A minibinder against acyl carrier protein

A serine at the start of a helix is the landmark of this site on an acyl carrier protein from Pseudomonadota. In this family, that serine carries the phosphopantetheine arm that holds growing acyl chains.

Target sequence: MNASDLDKVRGFVAGMLRDHDDHGAFSDSESLIKVGRLDSLSVVKLVTFLEGDFAVDFGEVEFDPQRLDSVNGIAAVIEEYRALH

Starting binder, a miniprotein of 74 residues: NSRRRLKISEEEFERAKRRFKEEFDADNDDLLYFVWRNLLPASDEKAERIIEFFEEEHRELLREFLEELRRLAQ

Here is the predicted structure of the unmutated complex.
């Protein structure tokens, strides 16, 4: 994944955190949902973002919320989809 | 893989969404869209596992709308 794509993912995550009134820093490997910084509604928004901005088809890539728990996990889902195409 | 063959069209989804929001006094567009795009195409077992990921307060809405879309798809 190139740096521009990764910056899009980081920017979207930062936006969701701000919507939860969370202005704290985060790393690419850091858990976001399991630790309670984001919630299940955030996963819904992530799915829509991946479908819209990265054309991910969750009929082809298995939907698993645990994979969307960090920037690196989100990036891996995008890369898995790209490897199929 | 059933996602590419949506059981309900976007137009039918939008009508069902409007009726459901009125009936349940709900304002949860993102959740209802998620049901249509991701739960309706899934097997019953997978859909339930996904619903269980959500907080309890959202599970009833997800199940009710999924049931409604399933009825419309028949």

The serine is Ser40. Its helix also presents Leu41, Val43, Val44, Lys45, Val47, Thr48 and Glu51, and a nearby loop supplies Phe58, Phe63 and several acidic residues. Each mutant changes the binder and is compared with the parent, the best design up to that point. All structures are models, and every effect on binding is a computed estimate that no experiment has checked.

1. Arg4Lys leaves predicted binding about the same. In the binder's N-terminal loop, Arg4 forms salt bridges with the target's Asp57 and Glu60. Lysine keeps the charge but finds no lasting partner, while binder Arg37 pairs with target Glu51. The original bridges seem dispensable, and the starting design remains the parent.

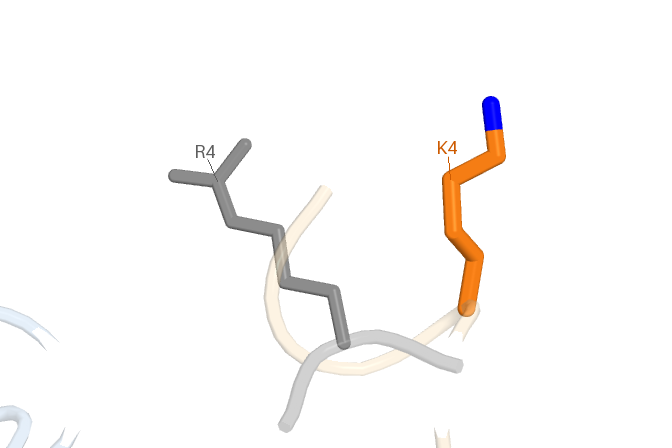
Arg4Lys, with the old binder overlaid on the new pose, the old side chain gray and the new one orange; target residues, blue in these close-ups, are too distant to appear here. In every panel, a dashed line is a polar contact in that particular model; some don't hold up in repeat predictions, and the text doesn't count them.

2. With Phe34Tyr, computed binding goes down. Phe34, on the binder's second helix, lies against the target's Val44 and Phe63. Tyrosine holds on to Val44 but loses Phe63, and a new contact between binder Phe53 and target Gln66 does not compensate. The added hydroxyl probably suits this nonpolar surface poorly, and phenylalanine stays.

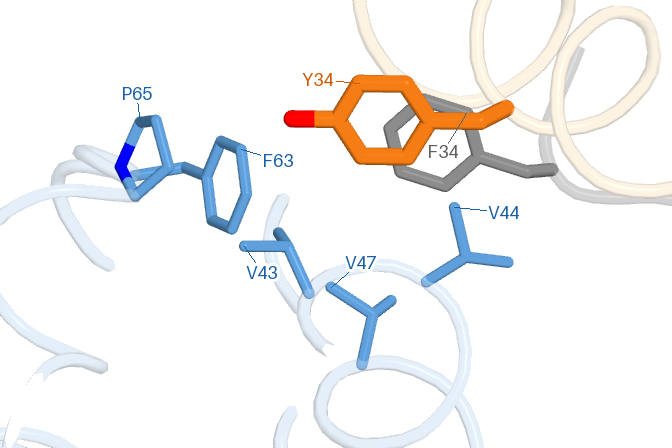
Phe34Tyr with target residues Val43, Val44, Val47, Phe63 and Pro65.

3. Phe53Gln weakens predicted binding. From the third helix, the phenylalanine ring spans the target's Ser40, Val43 and Pro65, of which glutamine retains only Pro65. Hydrogen bonds appear elsewhere, from binder Lys46 to the backbone of target Phe58 and from binder His58 to target Ser40. They apparently cannot replace the lost packing, and the change is dropped.

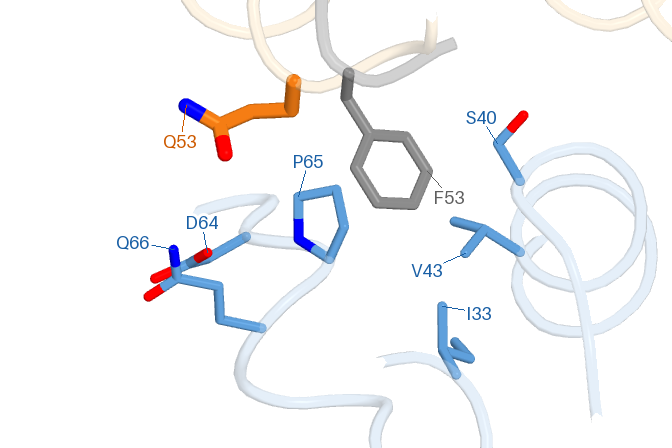
Phe53Gln with target residues Ile33, Ser40, Val43, Pro65 and Gln66.

4. Asn1Leu makes no appreciable difference to computed binding. The binder's first residue only grazes the target's Gly59 and Glu60, and leucine is just as loosely placed beside Asp57 and Glu60. This acidic edge seems to offer a hydrophobic side chain little to cover. The parent is kept.

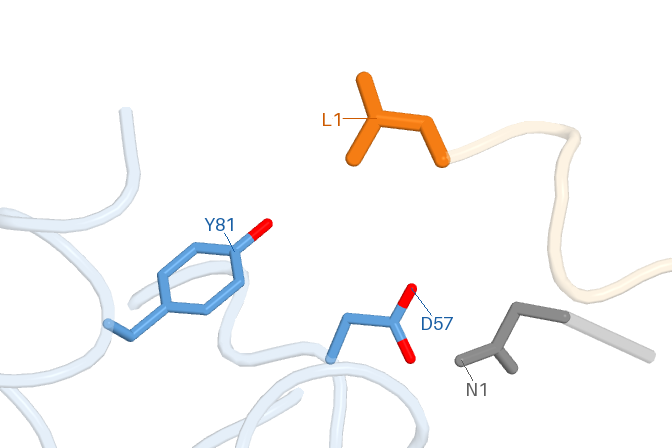
Asn1Leu near target residues Asp57 and Tyr81, with the old binder overlaid on the new pose.

5. After Tyr33Asp, predicted binding holds steady. Tyr33, on the second helix, brushes the target's Thr48 and Glu51. The shorter aspartate makes no persistent contact, and binder Arg37 again bridges to Glu51. Unlike the ring next door, this one appears to contribute little, though removing it earns the mutant no place as parent.

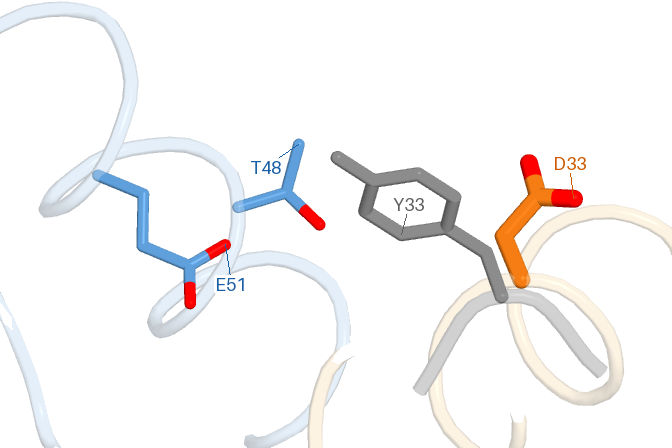
Tyr33Asp with target residues Thr48 and Glu51.

6. Arg4Tyr leaves computed binding essentially unchanged. The N-terminal loop gives up its positive charge at this position along with the salt bridges to target Asp57 and Glu60, and the tyrosine settles on nothing. Together with the lysine mutant, this suggests that those exposed ion pairs are worth little. Arginine stays.

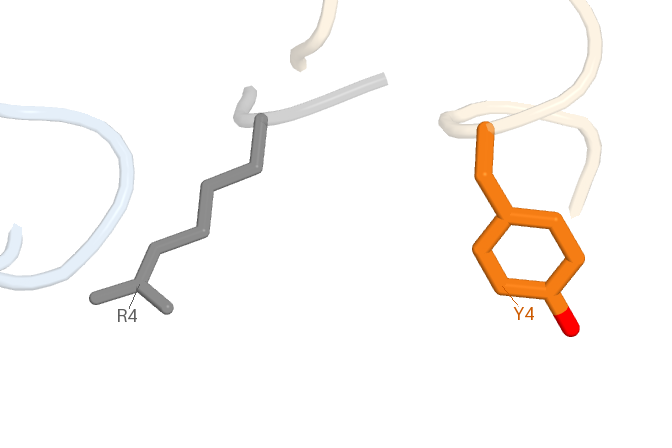
Arg4Tyr, with the old binder overlaid on the new pose and no target residue near enough to draw.

7. For Asp30Gln, predicted binding matches that of the parent. Aspartate on the second helix makes only glancing contact with the target's Val44 and Lys45, and glutamine does the same. The longer, neutral side chain creates no new interaction and is not adopted.

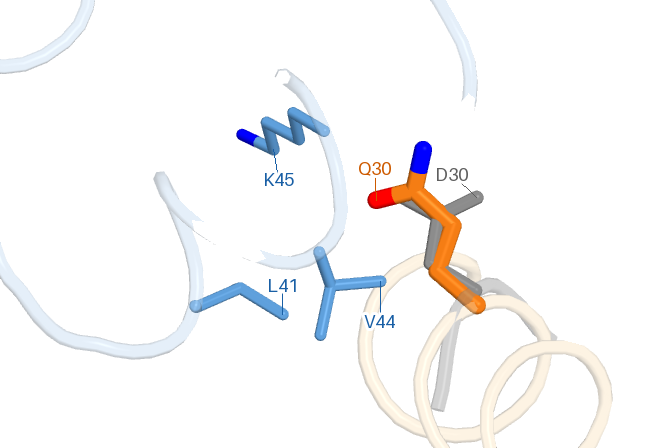
Asp30Gln with target residues Leu41, Val44 and Lys45.

8. Phe53Ile sends computed binding down. Like glutamine at this third-helix position, isoleucine keeps the target's Pro65 but loses Ser40 and Val43. Since a nonpolar replacement shows the same deficit as a polar one, the reach and flat face of the ring probably matter as well as its hydrophobicity. Phe53 is retained.

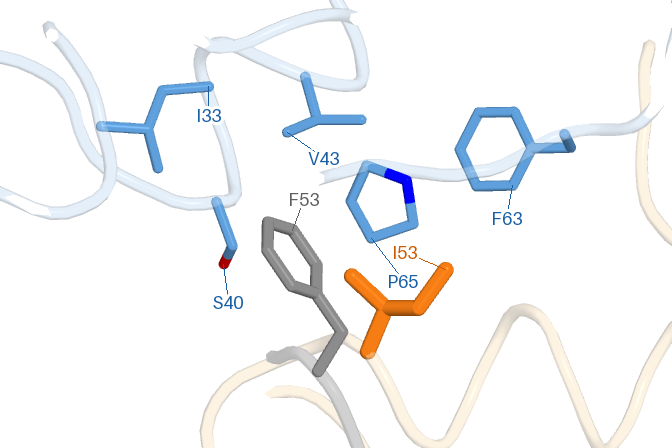
Phe53Ile with target residues Ile33, Ser40, Val43, Phe63 and Pro65.

9. Glu55Arg gives weaker predicted binding. Glu55, in the loop after the third helix, hydrogen-bonds to the target's Ser40 while lying close to the like charge of Asp39. Arginine removes that repulsion, but it forms no salt bridge and hardly reaches Ser40. The hydrogen bond seems to outweigh the awkward charge, and glutamate stays.

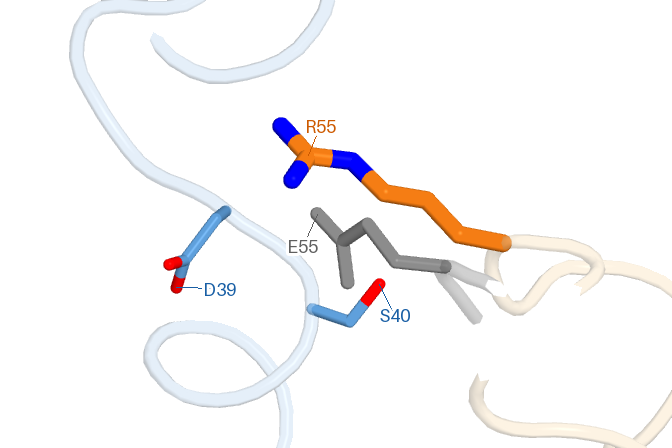
Glu55Arg with target residues Asp39 and Ser40.

10. Asn38Phe has no clear effect on computed binding. Asn38, on the second helix, sits in loose contact with the target's Val47, Glu51 and Phe58. Phenylalanine packs against Val47 and Phe58, and elsewhere binder Arg37, Ile50 and Phe53 pick up target Glu51, Pro65 and Gln66, respectively. The contacts do not explain why this brings no gain. The parent is unchanged.

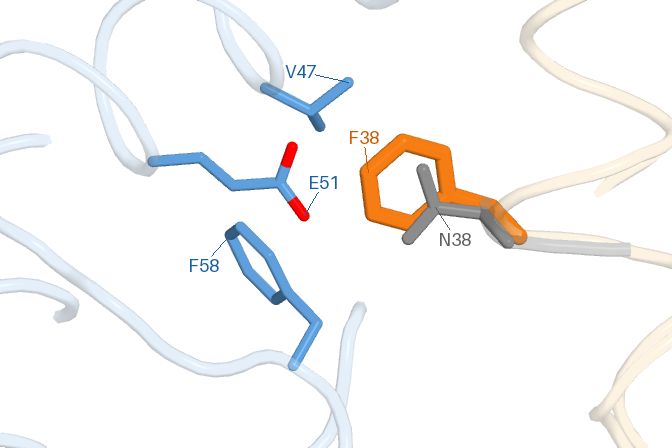
Asn38Phe with target residues Val47, Glu51 and Phe58.

11. With Asn38Leu, computed binding goes up. Where asparagine merely skims the surface, leucine nestles against both Phe58 and Phe63 of the target, and binder Phe54 gains contact with target Leu41. Phenylalanine at position 38 does not engage Phe63, so the advantage plausibly lies in a nonpolar side chain shaped to meet both rings. This mutant becomes the parent.

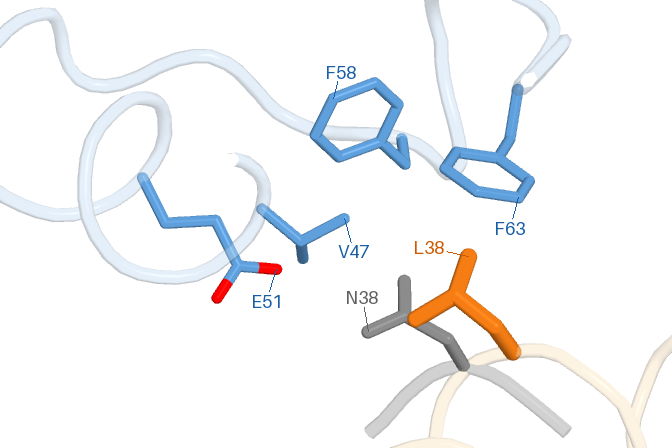
Asn38Leu with target residues Val47, Glu51, Phe58 and Phe63.

12. Lys46Ala leaves predicted binding about level with the new parent. Lys46, on the third helix, forms a salt bridge with the target's Glu62, whereas alanine makes no steady contact. The ion pair may do little more than repay the cost of taking both charges partly out of water. Lysine is kept.

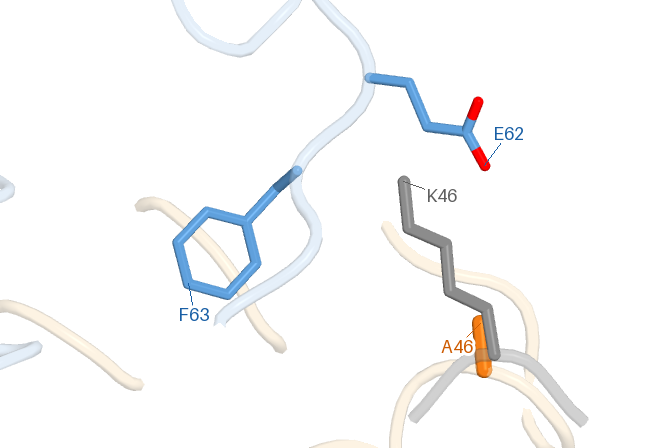
Lys46Ala with target residues Glu62 and Phe63.

13. Phe34His makes predicted binding much weaker. In this parent, the second-helix phenylalanine touches the target's Val44, Val47 and Phe63. Histidine keeps the valines but, like tyrosine, loses Phe63. Both results suggest a need for a wholly nonpolar ring, and the smaller, more polar imidazole may be especially costly to bury. The change is discarded.

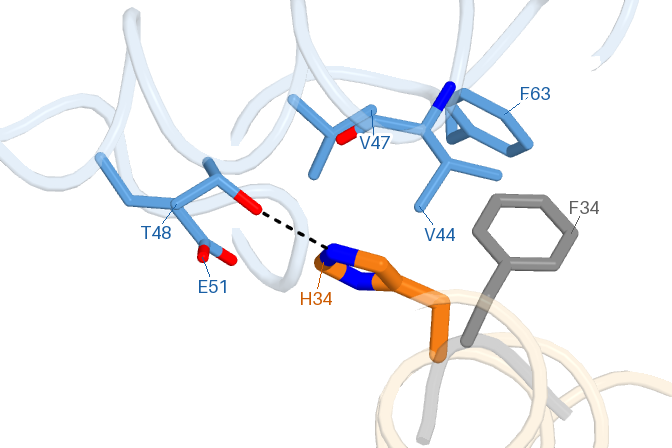
Phe34His with target residues Val44, Val47, Thr48, Glu51 and Phe63.

14. Computed binding goes down with Glu55Val. The loop glutamate now rests on the target's Ser40, with hydrogen bonds that involve the serine's side chain and the backbones of both residues. Valine has no polar side-chain atoms and keeps only a faint contact, while binder Phe54 loses target Leu41. Glu55, which stays, may therefore help seat its neighbor too.

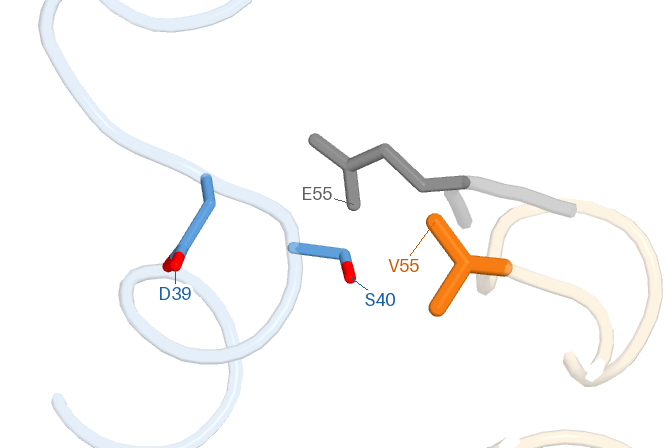
Glu55Val with target residues Asp39 and Ser40.

15. His58Tyr neither strengthens nor weakens predicted binding noticeably. Either ring, projecting from the binder's fourth helix, lies against the target's Leu41. In the mutant, binder Phe54 loses that leucine and binder Glu55 comes near the like charge of target Asp39, with no evident net cost. The position seems to accept both rings, and histidine remains.

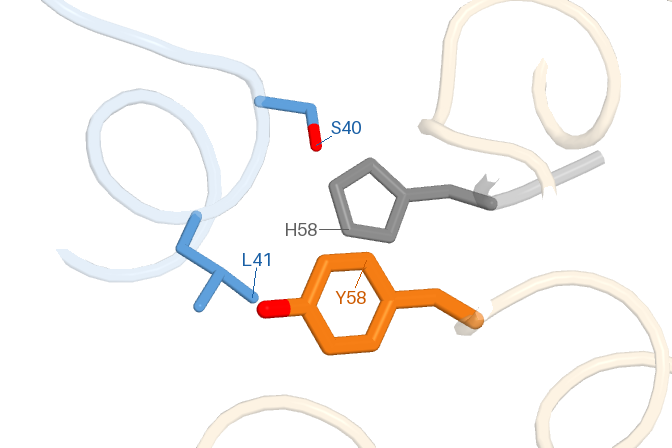
His58Tyr with target residues Ser40 and Leu41.

16. Asp30Glu strengthens predicted binding. In the parent, this second-helix aspartate just brushes the target's Val44. Glutamate, longer by a methylene group, forms a salt bridge with target Lys45. Glutamine offers similar length without the charge and brought no gain in the earlier parent, so reach and charge are probably needed together. The mutant, carrying Asn38Leu+Asp30Glu, becomes the parent.

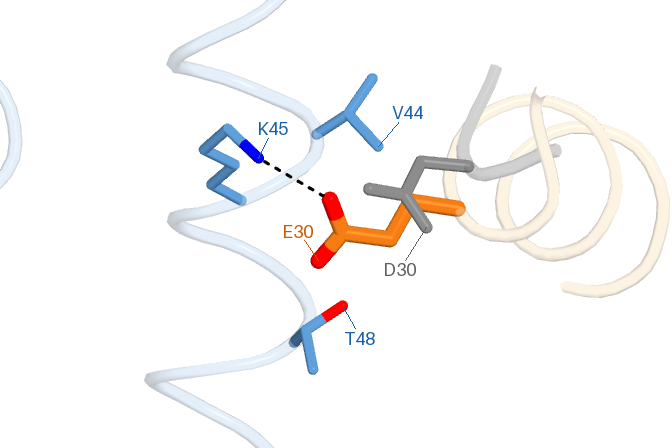
Asp30Glu with target residues Val44, Lys45 and Thr48.

17. With Glu55Lys, predicted binding is weaker. The loop's backbone still hydrogen-bonds to the target's Ser40, but the other hydrogen bonds to that serine vanish, and lysine forms no bridge to Asp39. Arginine, valine and lysine all lack a side-chain hydrogen-bond acceptor, which likely explains their shared result. Glutamate is retained.

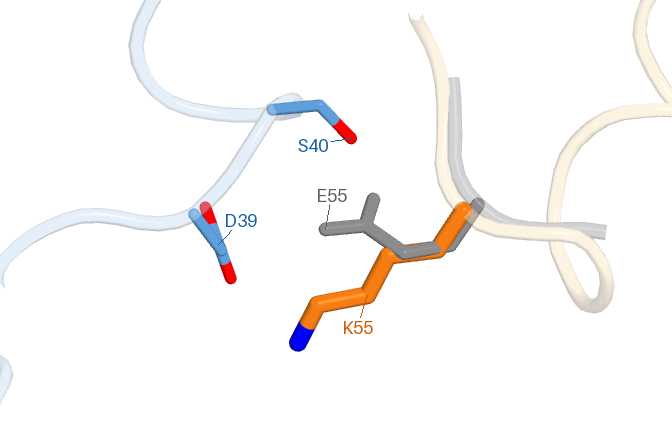
Glu55Lys with target residues Asp39 and Ser40.

18. Arg19Glu leaves computed binding much as it is. Neither side chain at this first-helix position makes steady contact with the target, so the charge reversal has no direct partner to attract or repel. The parent stands.

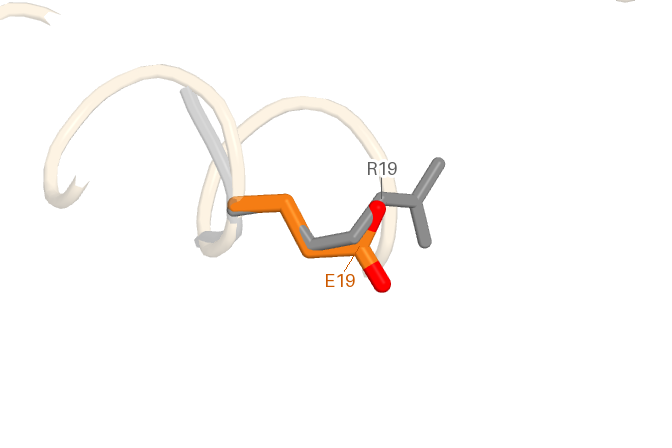
Arg19Glu, with no target residue close enough to be shown.

19. Lys46Tyr drives computed binding sharply down. The third-helix lysine bridges to the target's Glu62 and hydrogen-bonds to the backbone of Phe63. Tyrosine keeps a backbone bond and loses the bridge, while binder Arg37 and Leu38 gain target Glu51 and Val47. Alanine lost the bridge without penalty in the previous parent, so that loss alone is an unlikely cause. The bulky ring may fit poorly beside the target's loop, although the contacts do not establish this. The change is dropped.

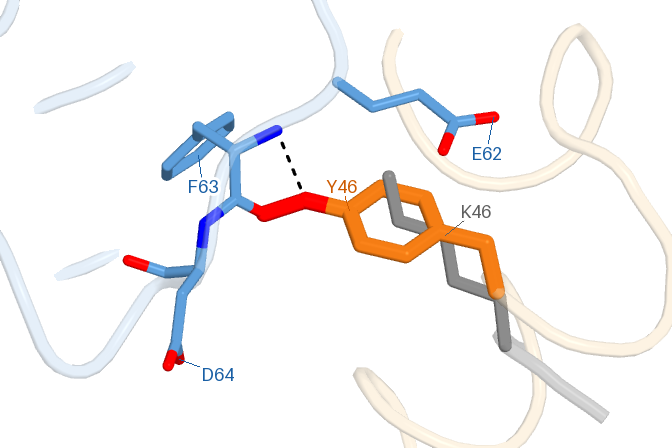
Lys46Tyr with target residues Glu62, Phe63 and Asp64.

The best design overall is Asn38Leu+Asp30Glu. Its predicted binding is much stronger than that of the starting binder, and its interface is modeled with confidence.

Final sequence: NSRRRLKISEEEFERAKRRFKEEFDADNDELLYFVWRLLLPASDEKAERIIEFFEEEHRELLREFLEELRRLAQ

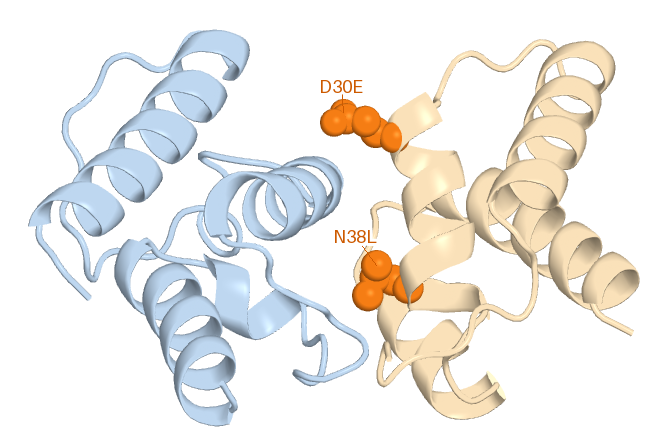
The final complex, with the target pale blue, the binder pale orange and the side chains changed from the start shown as orange spheres.

Against this target, the predictions favor a well-fitted nonpolar center. Binder position 34 prefers phenylalanine, lying across the target's Val44, Val47 and Phe63. Position 53 also prefers phenylalanine, which in the final model covers the target's Ile33, Ser40, Val43 and Pro65. Position 38 does best with leucine against target Phe58 and Phe63. Binder Leu31, Ile50 and Phe54 complete this surface, although none was varied, and binder position 58 accepts histidine or tyrosine against target Leu41.

Around that center, the models favor glutamate at binder position 55, to hydrogen-bond with target Ser40, and at position 30, to reach target Lys45. The salt bridges from binder positions 4 and 46 appear optional, and positions 1, 19 and 33 tolerate the changes tried. The predictions argue against polar rings at 34, smaller side chains at 53, basic residues or valine at 55, and tyrosine at 46.